Nanobody design notes against the pyocin activator PrtN

An arginine sits on a loop of PrtN between two tyrosines, offering a binder a charged tip, a long nonpolar stem and a backbone open to hydrogen bonding. The target is the pyocin activator protein PrtN from Gammaproteobacteria, possibly just one domain of it, and the binder is a nanobody. Every structure here is computed, and every effect on binding comes from a model's assessment of the interface, with nothing measured.

Target sequence: MSAESSNAIDSEIPLGRLASIRARYGELLDLEQLADFYRYPSVHAVRKAHQRGTLPVKLHRFPRKTGFYAKAEDVAKSVDDMIDV

Starting nanobody: DVQLVESGGGVVQPGGSLRLSCVASGYSLSGSVMGWYRQAPGKEREKVAHIDPHNDTTYADSAKGRFTISRDESKNTVYLQMNSLRPEDTAAYYCRAFEFSRGTEYWGQGTLVTVSS

Backbone model:
Amino acid sequence: MSAESSNAIDSEIPLGRLASIRARYGELLDLEQLADFYRYPSVHAVRKAHQRGTLPVKLHRFPRKTGFYAKAEDVAKSVDDMIDV
Amino acid sequence: DVQLVESGGGVVQPGGSLRLSCVASGYSLSGSVMGWYRQAPGKEREKVAHIDPHNDTTYADSAKGRFTISRDESKNTVYLQMNSLRPEDTAAYYCRAFEFSRGTEYWGQGTLVTVSS
């Protein structure tokens, strides 16, 4: 786990959803953290949503990391995109 | 049966305040993104404010600094405190609930806000 070298502020100030997600989970969310954020009842439910194409973020595998992850910025965007109805 | 019922709309002078409430029944809002939308006559519906299950909020530019969204899970209720109201805030205001895990969406019937002297 590496630390951020500096604080980058996006265009939304002061407490944007992305900053809150990063503070809570870091830059990458594993399946348990995705279940917590989106309020899925379990990791199994997150996997099922992914299999069905209903998970609102893409999952990635990263070098030197076990399992699947979503990027914090994509998680934040998924909520913002849902808000745009 | 799931219902979202808005209240607190009315007629108010410019510069005034109103607090809207949205009470959910048959449904717990603890796992939902809750939001307020508005539609003025002849205009498209627009987002106003949203709050997610972790209490992170989003505001439209027109609402920032004047409106505050909040929720009370024990009352299954979402609020919109509207201050410094302007004539262009005149619209029907709608409550919306969306739950990611189920992909379910609910809308209220709306409450009318009129800002005029």

Numbering runs sequentially along each chain and follows no antibody scheme. That arginine is the target's Arg39, and the nanobody's CDR1 and CDR2 loops both reach it. CDR2 also meets the target's Arg17, Ser20, Arg24 and Phe37. CDR3 covers a hydrophobic patch formed by the target's Tyr38, Pro56, Val79 and Met82, while the framework meets its tail, Ile83 to Val85. All mutations are in the nanobody, and each design is compared with the baseline, the best design so far.

Gly31→Asn + Ser101→Ala is predicted to improve binding. In CDR1, glycine only grazes the target's Arg39, whereas asparagine lies against it and forms a hydrogen bond, a natural role for an amide beside arginine. In CDR3, alanine keeps serine's contact with the target's Tyr40. The binder's Pro53 and Arg96 lose hydrogen bonds to the target. Asn31 is the likelier source of the gain, though it is not tested alone. Both mutations enter the baseline.

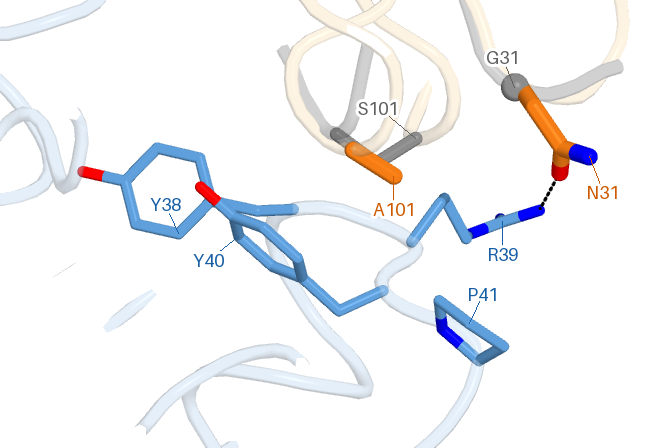
Gly31→Asn + Ser101→Ala near the target's Arg39 and Tyr40, with old side chains gray, new ones orange and target residues blue. Dashes in these pictures mark polar contacts in a single prediction; the text counts only contacts that most of the models share.

Pro53→Leu + Phe100→Met + Ala101→Leu + Glu105→Asp is predicted to impair binding severely. In CDR3, Met100 keeps phenylalanine's contacts with the target's Tyr38, Val79 and Met82 but misses Pro56, so a flexible chain may fill this patch less well than a ring. Leu53 adds a backbone hydrogen bond to the target's Arg39, while the binder's Asn31 stops lying against that arginine. Positions 101 and 105 keep their partners. The baseline stands.

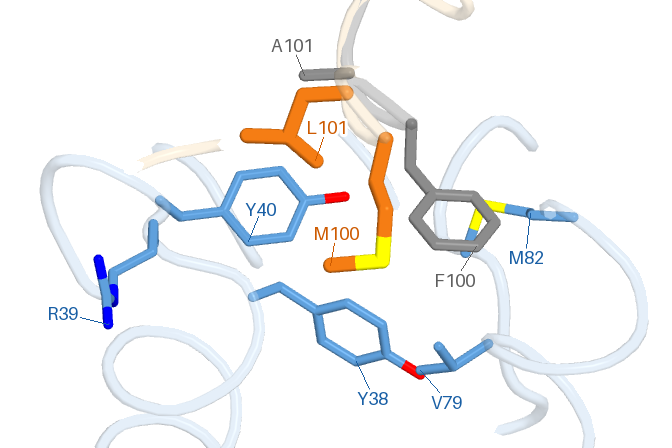
Phe100→Met + Ala101→Leu by the target's Tyr38, Tyr40, Val79 and Met82, with the old binder overlaid on the new pose.

With Ser30→Thr + His50→Leu + Phe100→Arg + Ala101→Ser, the complex is predicted to be greatly destabilized. The model cannot place this nanobody reliably, so only the old contacts offer clues. Arg100 would put a charge into the hydrophobic patch, and Leu50 replaces a CDR2 ring that rests on the target's Met82. Either could be responsible.

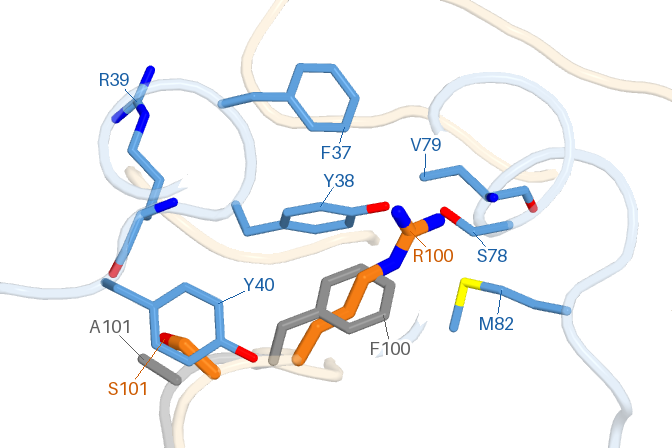
Phe100→Arg + Ala101→Ser overlaid on the baseline pose, near the target's Tyr38, Tyr40, Val79 and Met82.

Asp52→Phe + Arg96→Gln + Phe98→Leu + Phe100→Trp also brings a large predicted impairment of binding. No dependable binding mode emerges. Phe52 cannot make the aspartate's salt bridge from CDR2 to the target's Arg17, and both CDR3 phenylalanines touching the target's Met82 change size at once. Arg96 has only marginal contacts in this baseline.

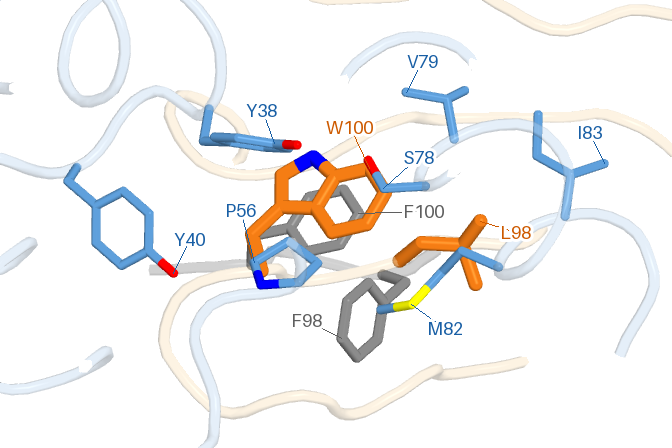
Phe98→Leu + Phe100→Trp beside the target's Tyr38, Pro56, Val79 and Met82.

Asp56→Val is predicted to stabilize the complex. This CDR2 position gives up a hydrogen bond to the target's Ser20 and a backbone hydrogen bond with Arg17, but stays against Arg17. A compact nonpolar group plausibly suits the arginine's stem, with the binder's Asp52 already answering its charge. The framework shifts too: the binder's Tyr37 bonds to the backbone of the target's Ile83, and its Lys47 trades a bond to the target's Asp80 for a salt bridge with Asp84. Val56 joins the baseline.

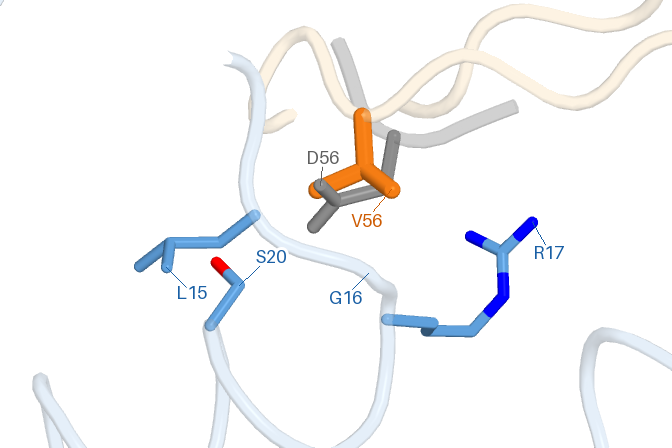
Asp56→Val next to the target's Gly16, Arg17 and Ser20.

His54→Ile is predicted to impair binding. The CDR2 histidine hydrogen-bonds to the target's Arg24 and to the backbone of Phe37. Isoleucine still touches both and reaches Ser20, but its side chain cannot form those bonds, and the binder's Asn31 loses its bond to the target's Arg39. In this version of the loop, the added contact apparently fails to repay the loss. The baseline keeps histidine.

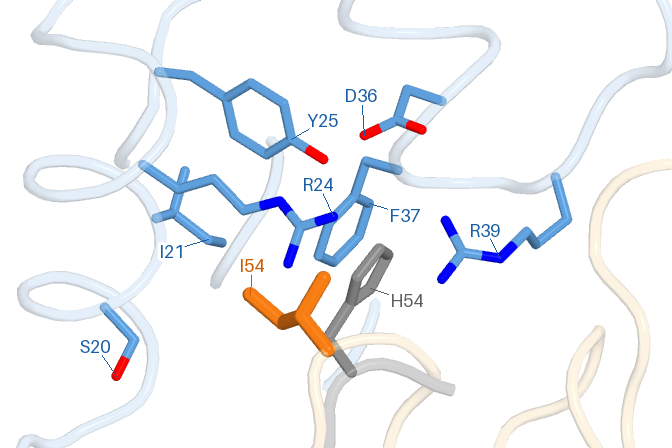
His54→Ile among the target's Ser20, Arg24 and Phe37.

For Val33→Leu + Asp52→Asn + Phe98→Tyr + Phe100→His, the prediction is a strongly destabilized complex. Its geometry is too uncertain to read. Asn52 removes the charge paired with the target's Arg17, while Tyr98 and His100 bring polar groups to the surface around the target's Met82, which CDR1 position 33 also touches. These modest changes may add up.

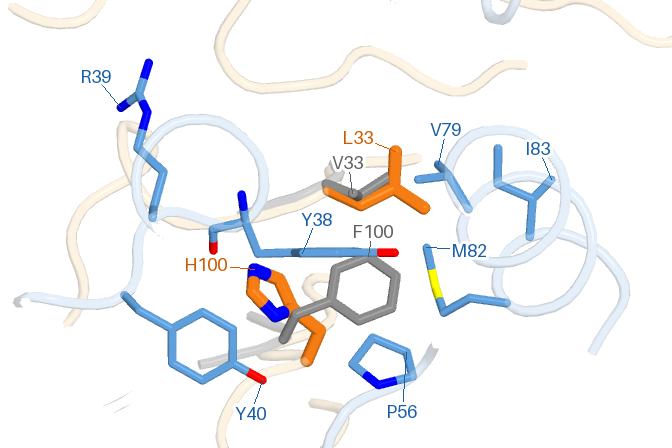
Val33→Leu + Phe100→His overlaid on the baseline pose, by the target's Tyr38, Val79, Met82 and Ile83.

His54→Ser + Arg96→Lys is predicted to impair binding heavily. Serine seems too short to replace histidine, leaving the target's Arg24 and only brushing Phe37. In CDR3, Arg96 now bonds to the backbone of the target's Met82 and touches Val85, whereas lysine makes no lasting contact despite its matching charge. The binder's Tyr37 also lets go of the target's tail.

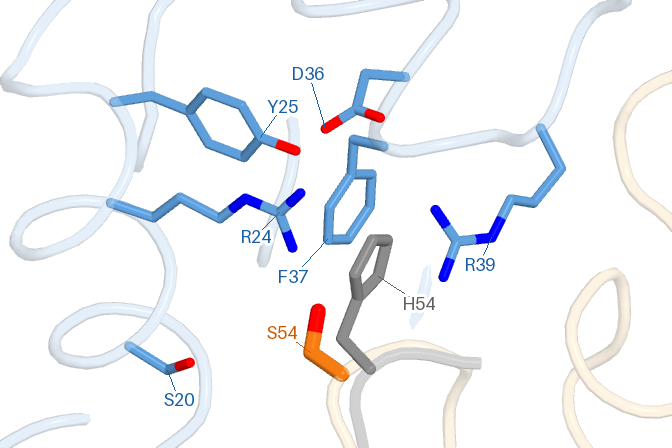
His54→Ser near the target's Arg24 and Phe37.

Pro53→Leu + Arg96→Leu is predicted to destabilize the complex substantially. Leu53 keeps proline's contacts with the target's Arg39 and adds Tyr38. Leu96 touches the target's Ile83 but cannot make arginine's hydrogen bond to the Met82 backbone, and the framework's bonds to the target's Ile83 and Asp84 disappear. A loosened hold on the tail is a plausible cause, although Leu53 cannot be cleared.

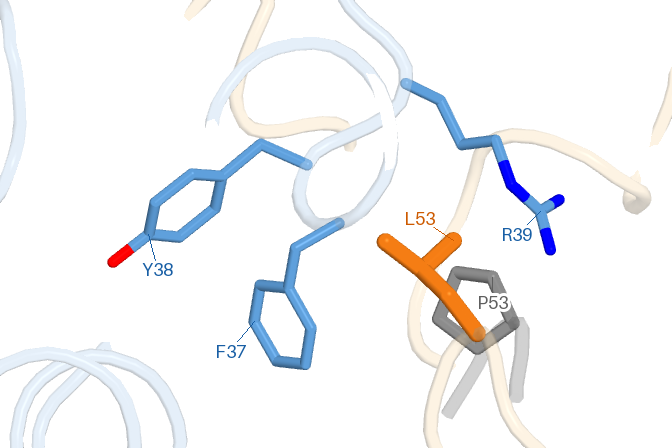
Pro53→Leu beside the target's Phe37, Tyr38 and Arg39.

Asn31→Leu + Phe98→Leu carries a steep predicted impairment of binding. Leu31 loses the hydrogen bond to the target's Arg39 and hardly reaches it. Leu98 still meets the target's Met82, though it lacks the aromatic face that often pairs well with methionine sulfur. The binder's Phe100 also slips off the target's Pro56. Both mutations may contribute.

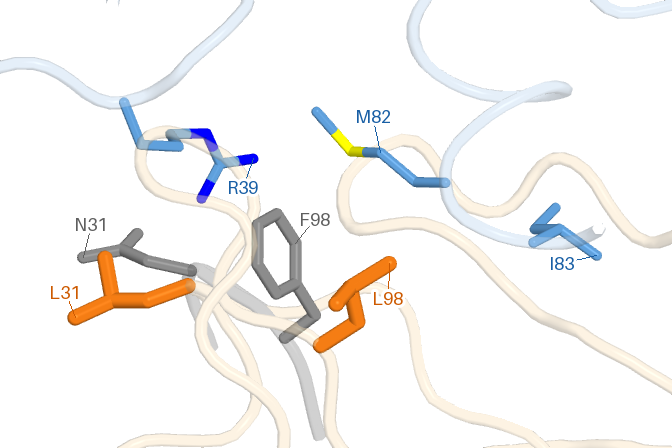
Asn31→Leu + Phe98→Leu with the target's Arg39, Met82 and Ile83.

Pro53→Met + His54→Ile + Glu99→Leu + Gly103→Asn is predicted to improve binding. Met53 retains proline's contacts with the target's Arg39 and extends to Phe37 and Tyr38. Ile54 again forfeits histidine's hydrogen bonds, but now touches the target's Ile21 as well as Ser20, Arg24 and Phe37. In CDR3, Asn103 reaches the target's Thr54 where glycine had no stable partner, and position 99 remains out of contact. Since Ile54 alone is unfavorable, its companions evidently matter, perhaps because Met53 lets the loop form a continuous nonpolar face. All four mutations enter the baseline.

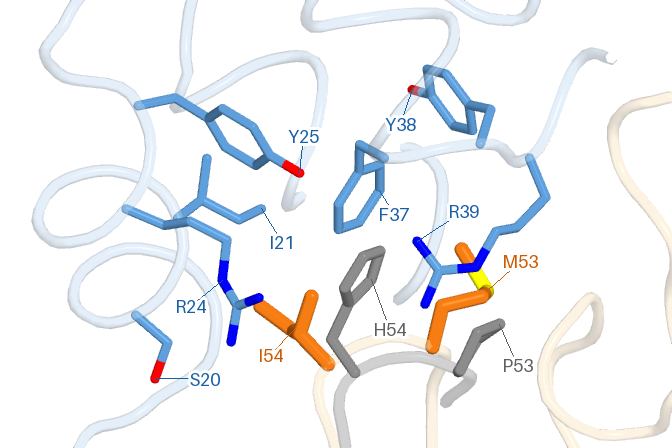
Pro53→Met + His54→Ile against the target's Ile21, Arg24, Phe37, Tyr38 and Arg39.

Asn31→Leu + Ile54→Pro + Arg96→Asp + Phe98→Lys is predicted to destabilize the complex drastically. The model finds no trustworthy arrangement. Proline could distort CDR2 where it meets the target's Ile21 and Phe37. Asp96 cannot donate arginine's bond to the target's Met82 backbone, and Lys98 sets a charge beside that methionine.

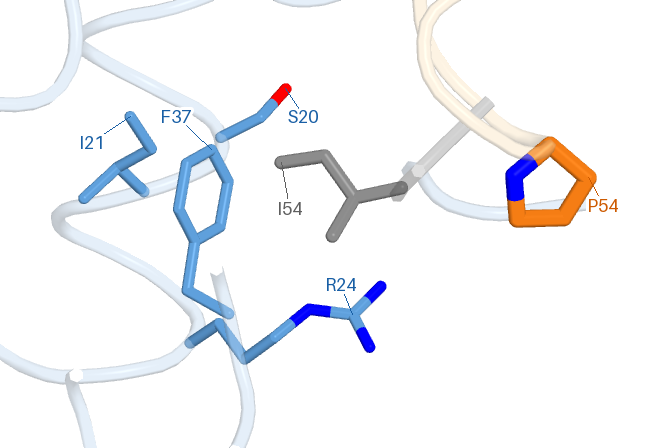
Ile54→Pro overlaid on the baseline pose, near the target's Ser20, Ile21, Arg24 and Phe37.

With Ser30→Val + Asp52→Thr + Val56→Leu + Phe100→Thr, binding is predicted to be much impaired. The placement is again unreliable. Thr52 forgoes the salt bridge to the target's Arg17, and Thr100 is probably too small to span the hydrophobic patch. The effects of Val30 and Leu56 cannot be separated from these.

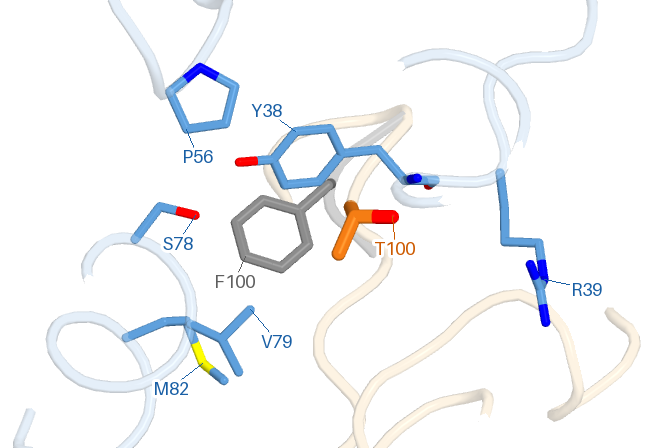
Phe100→Thr overlaid on the baseline pose, by the target's Tyr38, Pro56, Val79 and Met82.

His50→Phe + Ile54→Gln + Val56→Asn + Phe100→Tyr is predicted to destabilize the complex sharply. No convincing pose is available to explain it. Two nonpolar CDR2 contacts turn polar, Tyr100 adds a hydroxyl at the hydrophobic patch, and Phe50 enlarges the ring next to the target's Ile83.

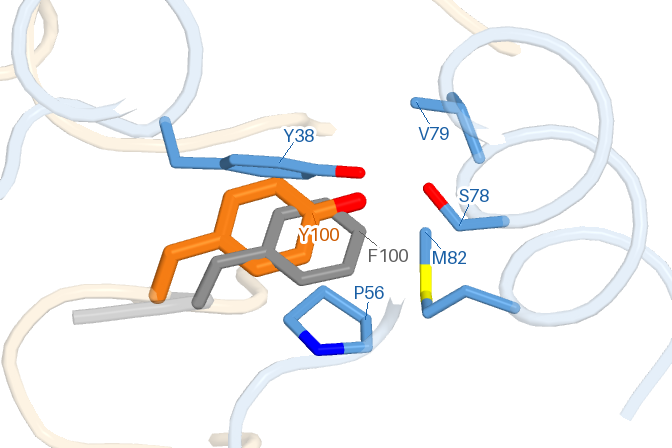
Phe100→Tyr overlaid on the baseline pose, among the target's Tyr38, Pro56, Val79 and Met82.

Ser30→Thr leaves predicted binding essentially unchanged. This CDR1 position keeps its backbone hydrogen bond with the target's Arg39, and the extra methyl finds no partner. That suggests Thr30 contributes little to the loss in the earlier design containing it. The baseline retains serine.

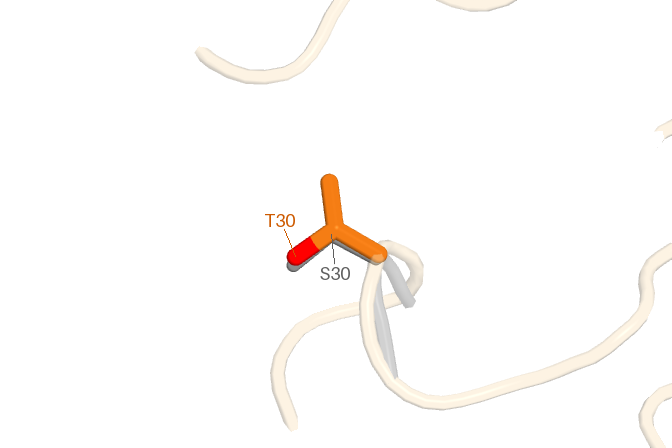
Ser30→Thr, with no target residue near enough to draw.

Asn103→Phe makes no clear difference to the predicted stability of the complex. The ring touches the target's Thr54 just as asparagine does and gains nothing else, so this position appears tolerant. Asn103 stays.

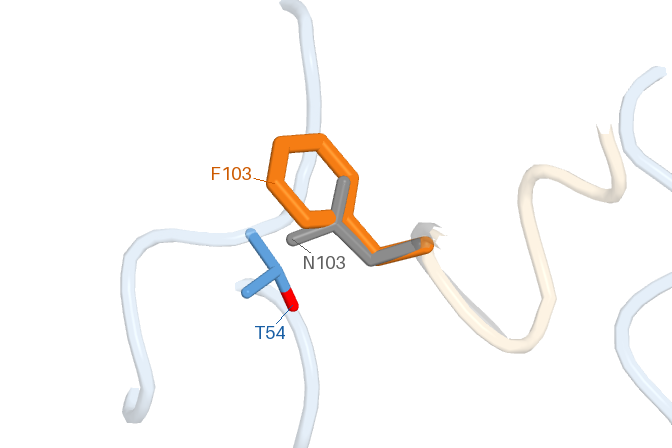
Asn103→Phe beside the target's Thr54.

Val33→Leu + Ala101→Ser is predicted to be about neutral for binding. Leu33 extends from the target's Met82 to Val79 and Ile83, and Ser101 keeps the contact with the target's Tyr40. The contacts do not explain why the wider reach brings no gain. Neither mutation is kept.

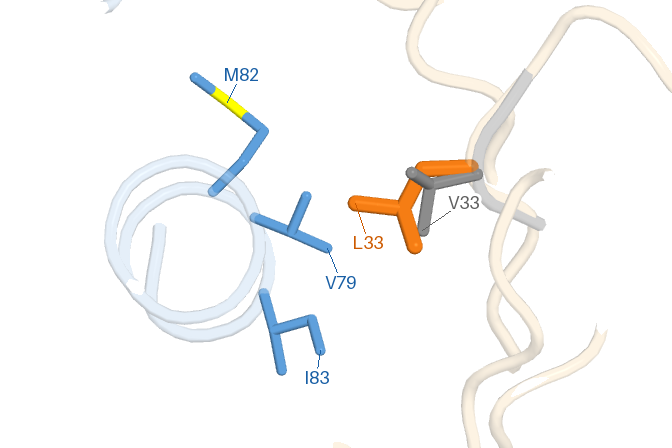
Val33→Leu with the target's Val79, Met82 and Ile83.

The best design overall carries Gly31→Asn + Pro53→Met + His54→Ile + Asp56→Val + Glu99→Leu + Ser101→Ala + Gly103→Asn. It is predicted to bind far better than the start, with a confidently modelled interface.

Final nanobody: DVQLVESGGGVVQPGGSLRLSCVASGYSLSNSVMGWYRQAPGKEREKVAHIDMINVTTYADSAKGRFTISRDESKNTVYLQMNSLRPEDTAAYYCRAFLFARNTEYWGQGTLVTVSS

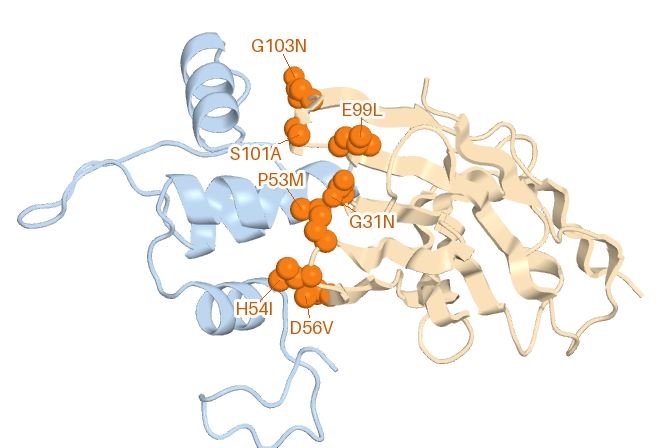
The final complex, with the target pale blue, the binder pale orange and side chains that differ from the start as orange spheres.

Against PrtN, the predictions favor phenylalanines at binder positions 98 and 100 over the hydrophobic patch around the target's Met82, an aspartate at 52 paired with the target's Arg17, and an arginine at 96 bonded to the Met82 backbone. Every design replacing one of these fares much worse, though always with other mutations present. His50 and the framework's Tyr37 and Lys47 complete the hold on the target's tail.

Along the rest of CDR2, the predictions favor nonpolar side chains: valine at 56 against the target's Arg17, and methionine at 53 with isoleucine at 54 around the target's Phe37, the isoleucine only together with its accompanying mutations. Asparagine suits binder position 31 beside the target's Arg39, while positions 30, 33, 101 and 103 allow some variation. The predictions argue against putting charged or polar groups into the hydrophobic patch, shrinking position 54, and giving up the bonds made by Asp52 and Arg96.